# Minibinder design against a Micromonospora GNAT acetyltransferase

The target is a predicted GNAT-superfamily acetyltransferase from Micromonospora, possibly a single domain of it.

Target sequence: MSSEEQALVAEELIDSVERGRFELYRDGELVGWLYYTHLKPNRYALRHTEVESSHQHQGVAGAMVRRVFDEIRAREGTITAICPFVVEFLSRTTTYADLIDARHPGYSDRAAAESAQAKTGG

Starting binder: QLDFSSLSKAELRFLIRILKYIMQILMREIKALEEEEDEEGDEELTEILERLKRIYFALEFIAFRLERALEKEEEKEEEEEEEEEEQ

The predicted pose of the binder on its target:
Amino acid sequence: MSSEEQALVAEELIDSVERGRFELYRDGELVGWLYYTHLKPNRYALRHTEVESSHQHQGVAGAMVRRVFDEIRAREGTITAICPFVVEFLSRTTTYADLIDARHPGYSDRAAAESAQAKTGG
Amino acid sequence: QLDFSSLSKAELRFLIRILKYIMQILMREIKALEEEEDEEGDEELTEILERLKRIYFALEFIAFRLERALEKEEEKEEEEEEEEEEQ
């Protein structure tokens, strides 16, 4: 990826505490958000990942999740994986395995996470 | 399965309010039990907490869907009002 392409896209993650979500901005535009529940000062249950409809298929969700994980690591926190996208992301790499909460990891399988939400929706 | 499109805005607002109240109570209990879990390290307590959290997140997901349904109904009314005013 050329440095010119990276210079044209300013990307920033903001923690919206009042909304209970991390927000990803590109060039000042909100492009994605990840809802969380903060059960303890350092434990994050990651619940729902959403991407603005006009920015889908542009790698927004993956970029946002990586930045959220980096931020939680910087806060010395852990993750409880509830959101199916987060569960699948964690299943494809070991880079962030150390962030998974030892006692309350959440789901380890995307299908289980999706099934839990489908049952409550139906 | 429930079809949220059959609910009025008033019914949606009421259900959302009730669900969030229940969730608030449940969250207080979950947090209290987690402090006890940290002190005792009881495996049975850990299992109870996992079940309670699954219930909490199930209620949260229902509330999330109801809020989206309410947003859609409000958008429809705004569009209809704008069309009527411009004619």

All structures here are predictions, and the outcomes are computed from their interfaces rather than measured.

## 1. T46Q and I62S

With T46Q and I62S, both in the binder's second helix, the design ranks lower than the starting sequence, which serves as the baseline. Neither binder is placed reliably on the target, so contacts cannot explain the difference.

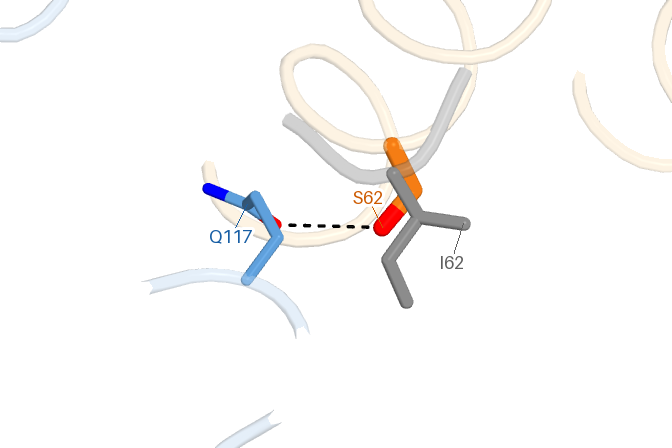
I62S near target Gln117, with the old binder overlaid on the new pose, the old side chain in gray, the new one in orange and target residues in blue. Only one of the repeated predictions is pictured each time, with dashes for its possible hydrogen bonds; only those that persist from model to model count as bonds in the text.

## 2. E60Q

E60Q underperforms the baseline in silico. It removes a negative charge from helix 2 while preserving side-chain size, but the binding mode is too uncertain to say what that charge does.

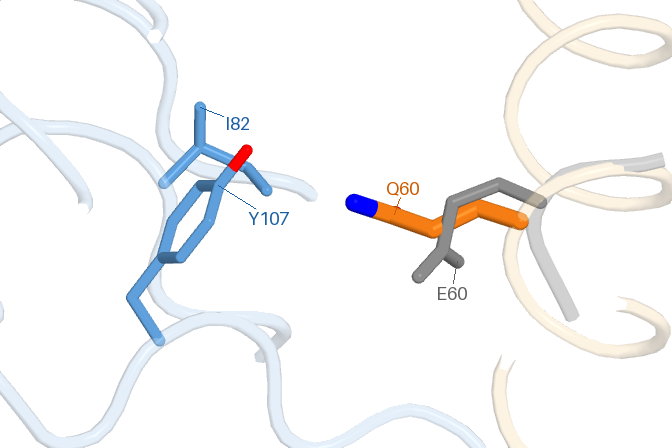
E60Q with target Ile82 and Tyr107, the old binder overlaid on the new pose.

## 3. F64E

For F64E, predicted affinity is lower than the baseline's. An aromatic ring on helix 2 gives way to a carboxylate, with no dependable pose before or after.

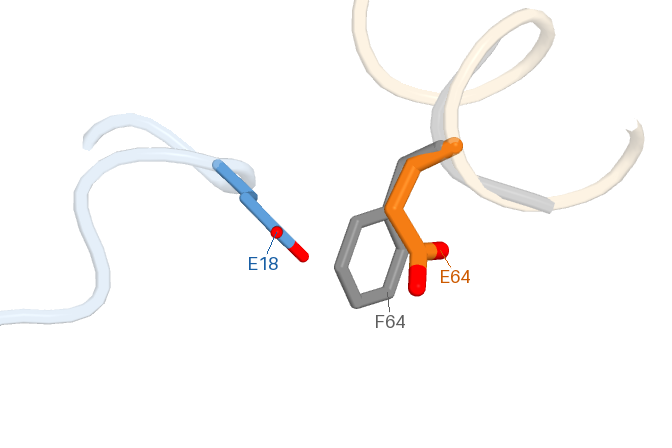
F64E near target Glu18, the old binder overlaid on the new pose.

## 4. E34I and E60N

The combination of E34I in helix 1 and E60N in helix 2 is inferior to the baseline by the score. Both remove acidic groups. The docking remains unresolved, and their effects cannot be separated.

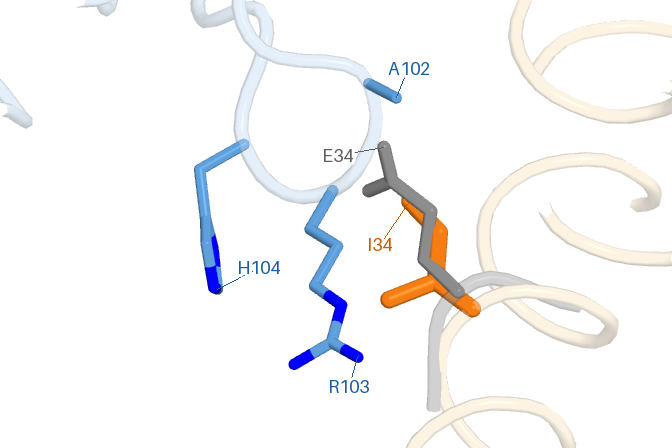
E34I with target Ala102, Arg103 and His104, the old binder overlaid on the new pose.

## 5. M27F and D38E

Substituting M27F and D38E in helix 1 gives a design that ranks worse than the baseline. One adds a rigid ring and the other lengthens an acidic side chain, but no trustworthy interface emerges to account for the result.

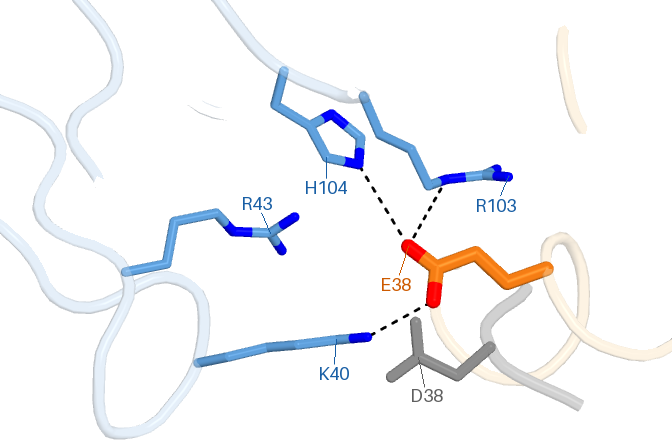
D38E with target Lys40, Arg43, Arg103 and His104.

## 6. I62V

I62V ranks about level with the baseline. Shortening this hydrophobic side chain on helix 2 leaves the binder's placement in doubt, and Ile62 stays.

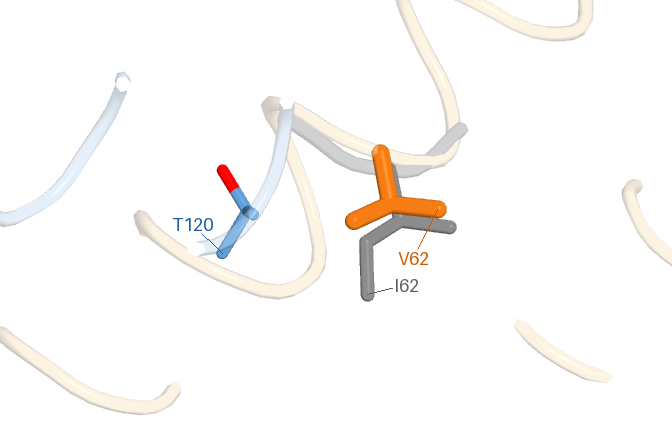
I62V beside target Thr120.

## 7. E60K and F64Y

Together, E60K and F64Y underperform the baseline in silico. They reverse a charge and add a hydroxyl one turn apart on helix 2. Without a settled pose, neither can be tied to a contact.

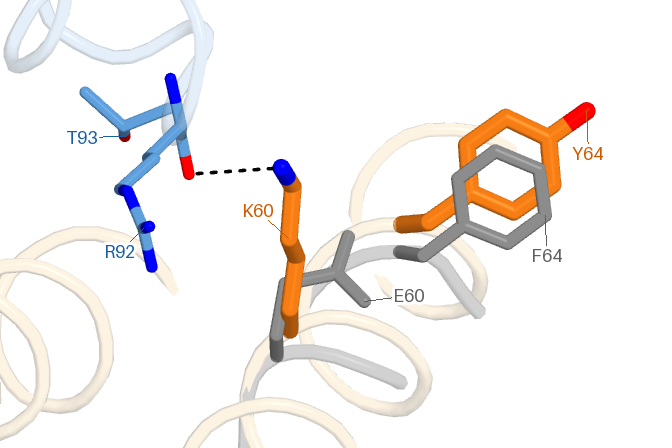
E60K and F64Y with target Arg92 and Thr93, the old binder overlaid on the new pose.

## 8. E34D and R54E

Predicted affinity is lower than the baseline's when E34D is paired with R54E. Helix 1 gets a shorter acid and helix 2 a reversed charge, but the modelled complex is too unreliable to suggest a cause.

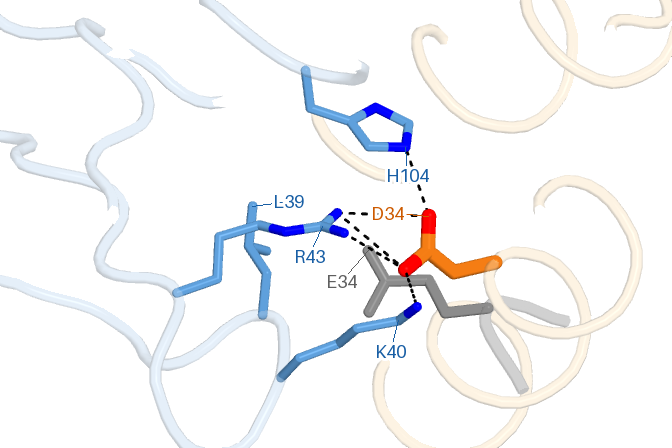
E34D with target Leu39, Lys40, Arg43 and His104.

## 9. E50Y and Y56S

The design carrying E50Y and Y56S ranks below the baseline. Helix 2 gains an aromatic ring at one site and loses one at another, and how it meets the target is still unclear.

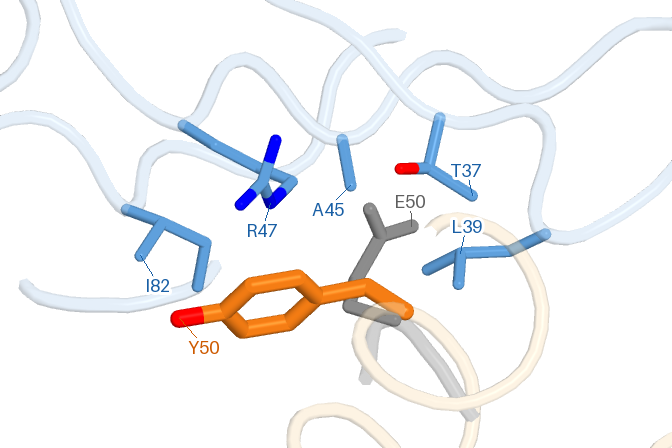
E50Y with target Thr37, Leu39, Ala45, Arg47 and Ile82, the old binder overlaid on the new pose.

## 10. E50D and E60W

E50D with E60W is inferior by the score, so the starting sequence remains the baseline. The shorter acid and bulky indole, both on helix 2, yield no credible pose to interpret.

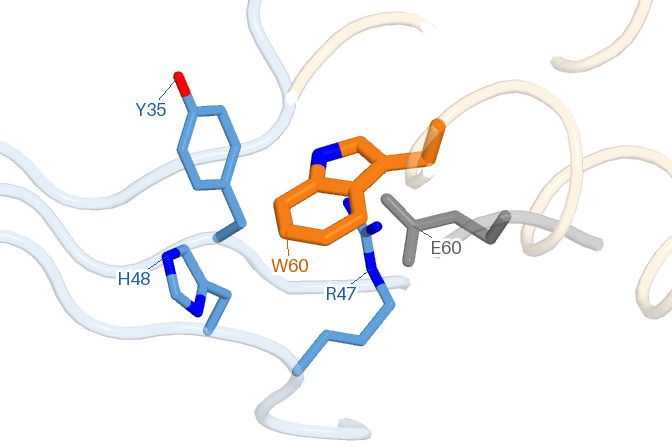
E60W with target Tyr35, Arg47 and His48.

## 11. K53I

K53I ranks far higher than the baseline and is carried forward. The binder with Lys53 has no reliable placement, whereas Ile53, on helix 2, now rests against target Leu39 and His104.

A compact hydrocarbon side chain suits a leucine and the face of a histidine ring. Lysine would be costly to bury there, and its charge may also be unwelcome near target Lys40 and Arg43. Relieving these penalties plausibly lets the helix settle.

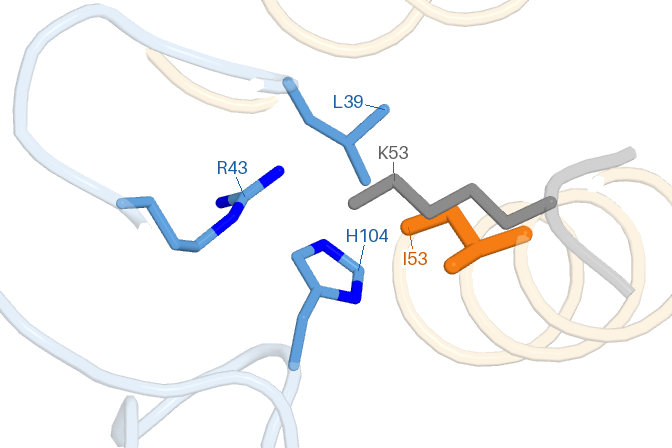
K53I with target Leu39, Arg43 and His104.

## 12. F57H

With F57H, predicted affinity is far lower than that of the K53I baseline. Phe57, a turn along helix 2 from Ile53, lies against target Thr37, Leu39, Ala45, Arg47 and Ile82. His57 keeps Thr37, Ala45 and Ile82 but loses Leu39 and Arg47. The smaller, more polar ring probably covers this largely nonpolar patch poorly.

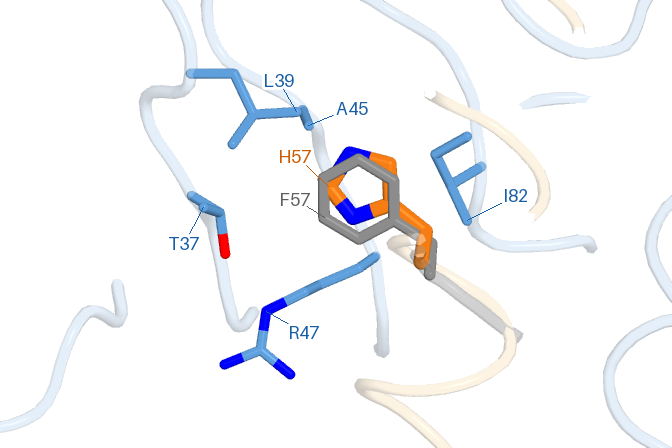
F57H with target Thr37, Leu39, Ala45, Arg47 and Ile82.

## 13. L49Y

L49Y underperforms the baseline in silico by a wide margin. Leu49 on helix 2 touches target His104. Tyr49 retains that contact and adds a hydrogen bond to target Arg43, while binder Glu34 gains a salt bridge with target Lys40.

However, binder Glu37 and Ile53 no longer pack against His104, and binder Glu50 loses its hydrogen bond to the backbone of target Gly106. The larger ring appears to disturb the fit around this loop, at a cost the new polar contacts do not repay.

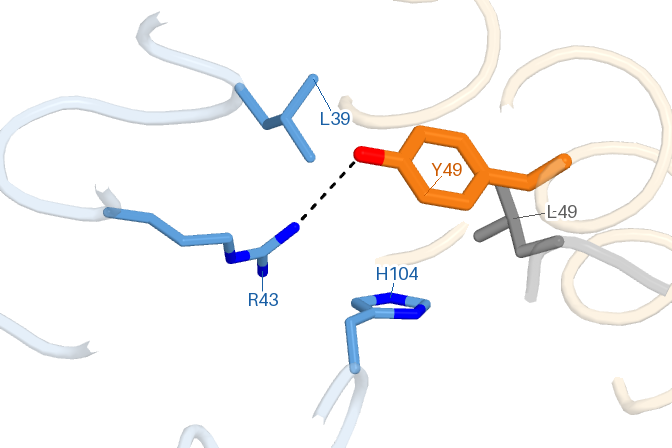
L49Y with target Leu39, Arg43 and His104.

## 14. F61Y

F61Y and the baseline are roughly tied by the score. Phe61 on helix 2 contacts target Gln117, and Tyr61 reaches target His48 as well. Binder Arg65 also gains a hydrogen bond to target Thr120. These polar surroundings seem to tolerate a hydroxyl, but the extra contacts bring no clear benefit, and the baseline is unchanged.

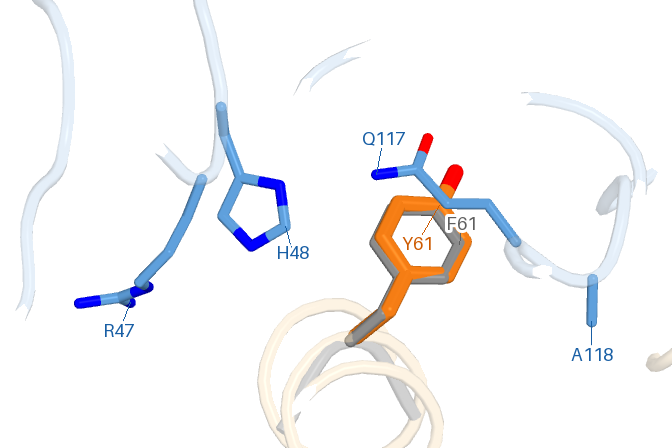
F61Y with target Arg47, His48, Gln117 and Ala118.

## 15. F64Y

On its own, F64Y ranks about the same as the baseline. Either ring at this helix 2 position sits against target Tyr35 and His48. The new hydroxyl hydrogen-bonds to target Glu50, but binder Arg68 loses its salt bridge to that same residue. The exchange may simply cancel out, and Phe64 stays.

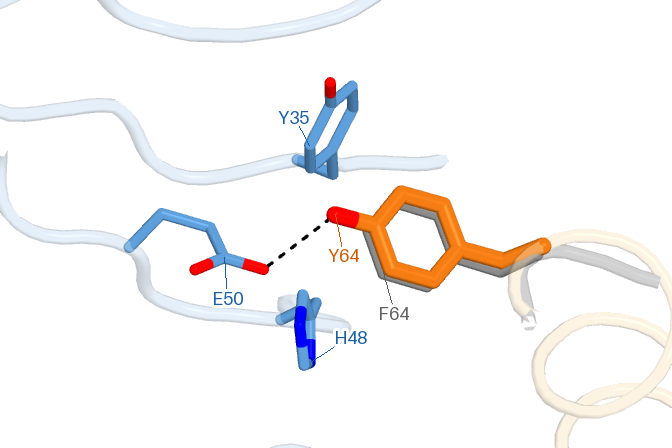
F64Y with target Tyr35, His48 and Glu50.

## 16. I62V

Repeated on the K53I baseline, I62V leaves predicted affinity essentially unchanged and is not kept. Ile62 touches target Thr120, while the shorter valine makes no consistent target contact. This interaction therefore seems to contribute little.

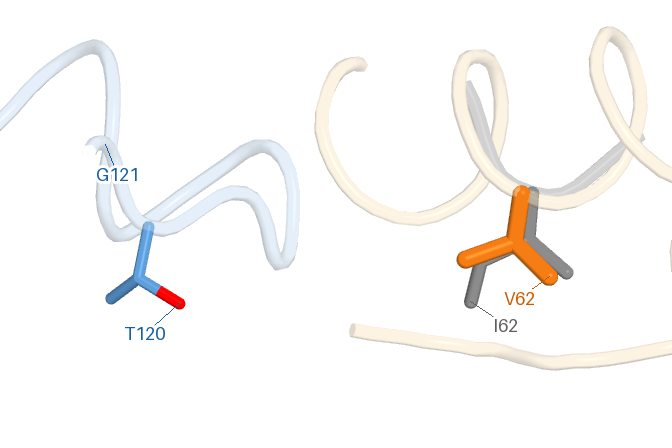
I62V with target Thr120 and Gly121.

## 17. E34Q and F61Y

E34Q combined with F61Y outperforms the baseline in silico, and both are carried forward. On helix 1, Glu34 lies against target Lys40 and forms a salt bridge with target Arg43. Gln34 keeps the Lys40 contact, hydrogen-bonds to Arg43, and also engages target Leu39 through packing and a backbone hydrogen bond. Tyr61 again adds target His48 to its Gln117 contact, while binder Glu37 loses a salt bridge with target Arg103.

An amide can donate as well as accept hydrogen bonds, which may let it link backbone and arginine better than a carboxylate does. Since F61Y alone makes little difference, E34Q is the likelier source of the gain, though it is not tested alone and may depend on Tyr61.

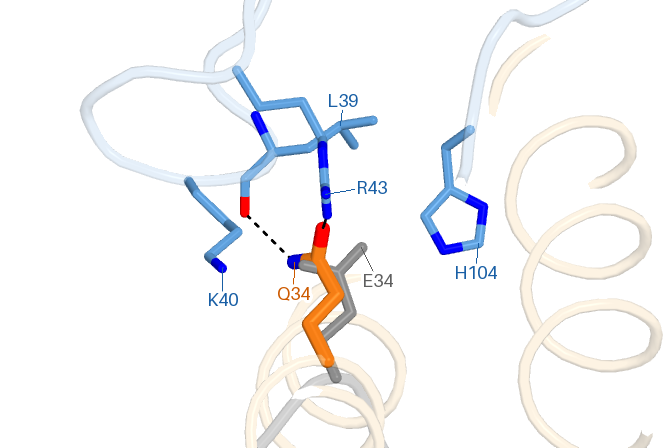
E34Q with target Leu39, Lys40, Arg43 and His104.

## 18. A32R

A32R ranks on a par with the new baseline and is not adopted. Neither alanine nor arginine at this helix 1 position makes lasting contact with the target, which likely explains why the added charge and bulk matter so little.

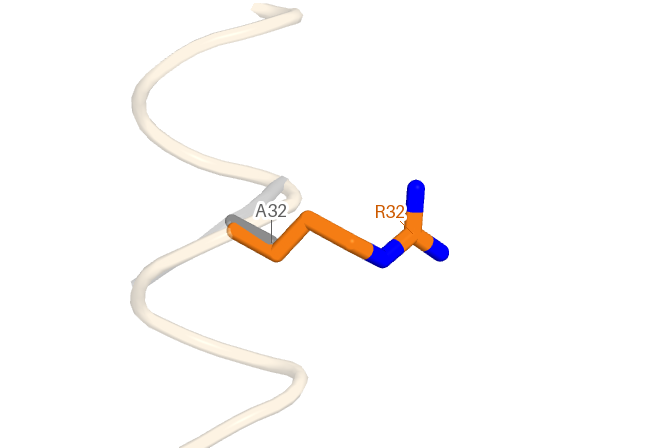
A32R, with no target residue close enough to be drawn.

## 19. F57L and F64L

With F57L and F64L on helix 2, the design ranks far worse than the baseline. Leu57 keeps target Thr37, Ala45, Arg47 and Ile82 but loses Leu39. Leu64 keeps target Tyr35 but loses His48. Elsewhere, binder Met27 parts from Leu39, binder Leu49 parts from target His104, and binder Arg54 loses its hydrogen bond to the target Gly106 backbone. A new hydrogen bond from binder Glu60 to Thr37 does not compensate.

Hydrophobicity alone seems insufficient without the reach and flat surface of the rings. Neither substitution is isolated here, although both histidine and leucine at position 57 give up the Leu39 contact.

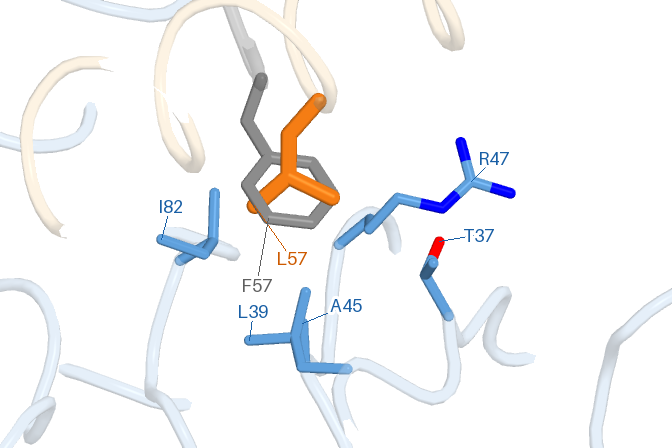
F57L with target Thr37, Leu39, Ala45, Arg47 and Ile82.

## What the predictions favor

The best binder overall is design 17, carrying E34Q, K53I and F61Y. It ranks far higher than the starting sequence, and its interface is predicted with confidence.

Final binder: QLDFSSLSKAELRFLIRILKYIMQILMREIKALQEEEDEEGDEELTEILERLIRIYFALEYIAFRLERALEKEEEKEEEEEEEEEEQ

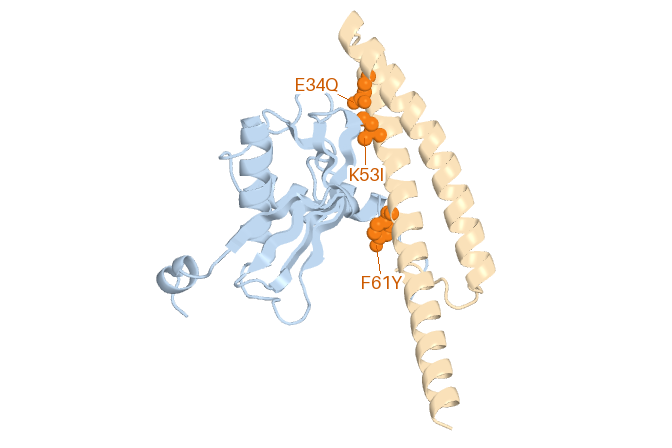
The final complex, with the target in pale blue, the binder in pale orange and the side chains that differ from the start as orange spheres.

The predictions favor a nonpolar center on binder helix 2. Ile53 covers target Leu39 and His104, Phe57 spans the patch formed by target Thr37, Leu39, Ala45, Arg47 and Ile82, and Leu49 fits against His104. Farther along, binder positions 61 and 64 accept either phenylalanine or tyrosine beside target Gln117, His48 and Tyr35.

Around this center, the models favor polar partners. Binder Gln34 links the target's Leu39 backbone with Arg43, and binder Glu50 and Arg54 hydrogen-bond to the target's Gly106 backbone. Salt bridges join binder Asp38 to target Lys40 and Arg103, binder Glu60 to target Arg47, and binder Arg68 to target Glu50. These contacts appear in the final model, but their individual contributions are not established.

On the binder, the predictions argue against lysine at 53, histidine at 57, tyrosine at 49, and replacing both Phe57 and Phe64 with leucine. The substitutions tried at 32 and 62 make little difference once the binder has a defined pose. An added hydrogen bond is not expected to help if it disrupts the packing around target Leu39 and His104.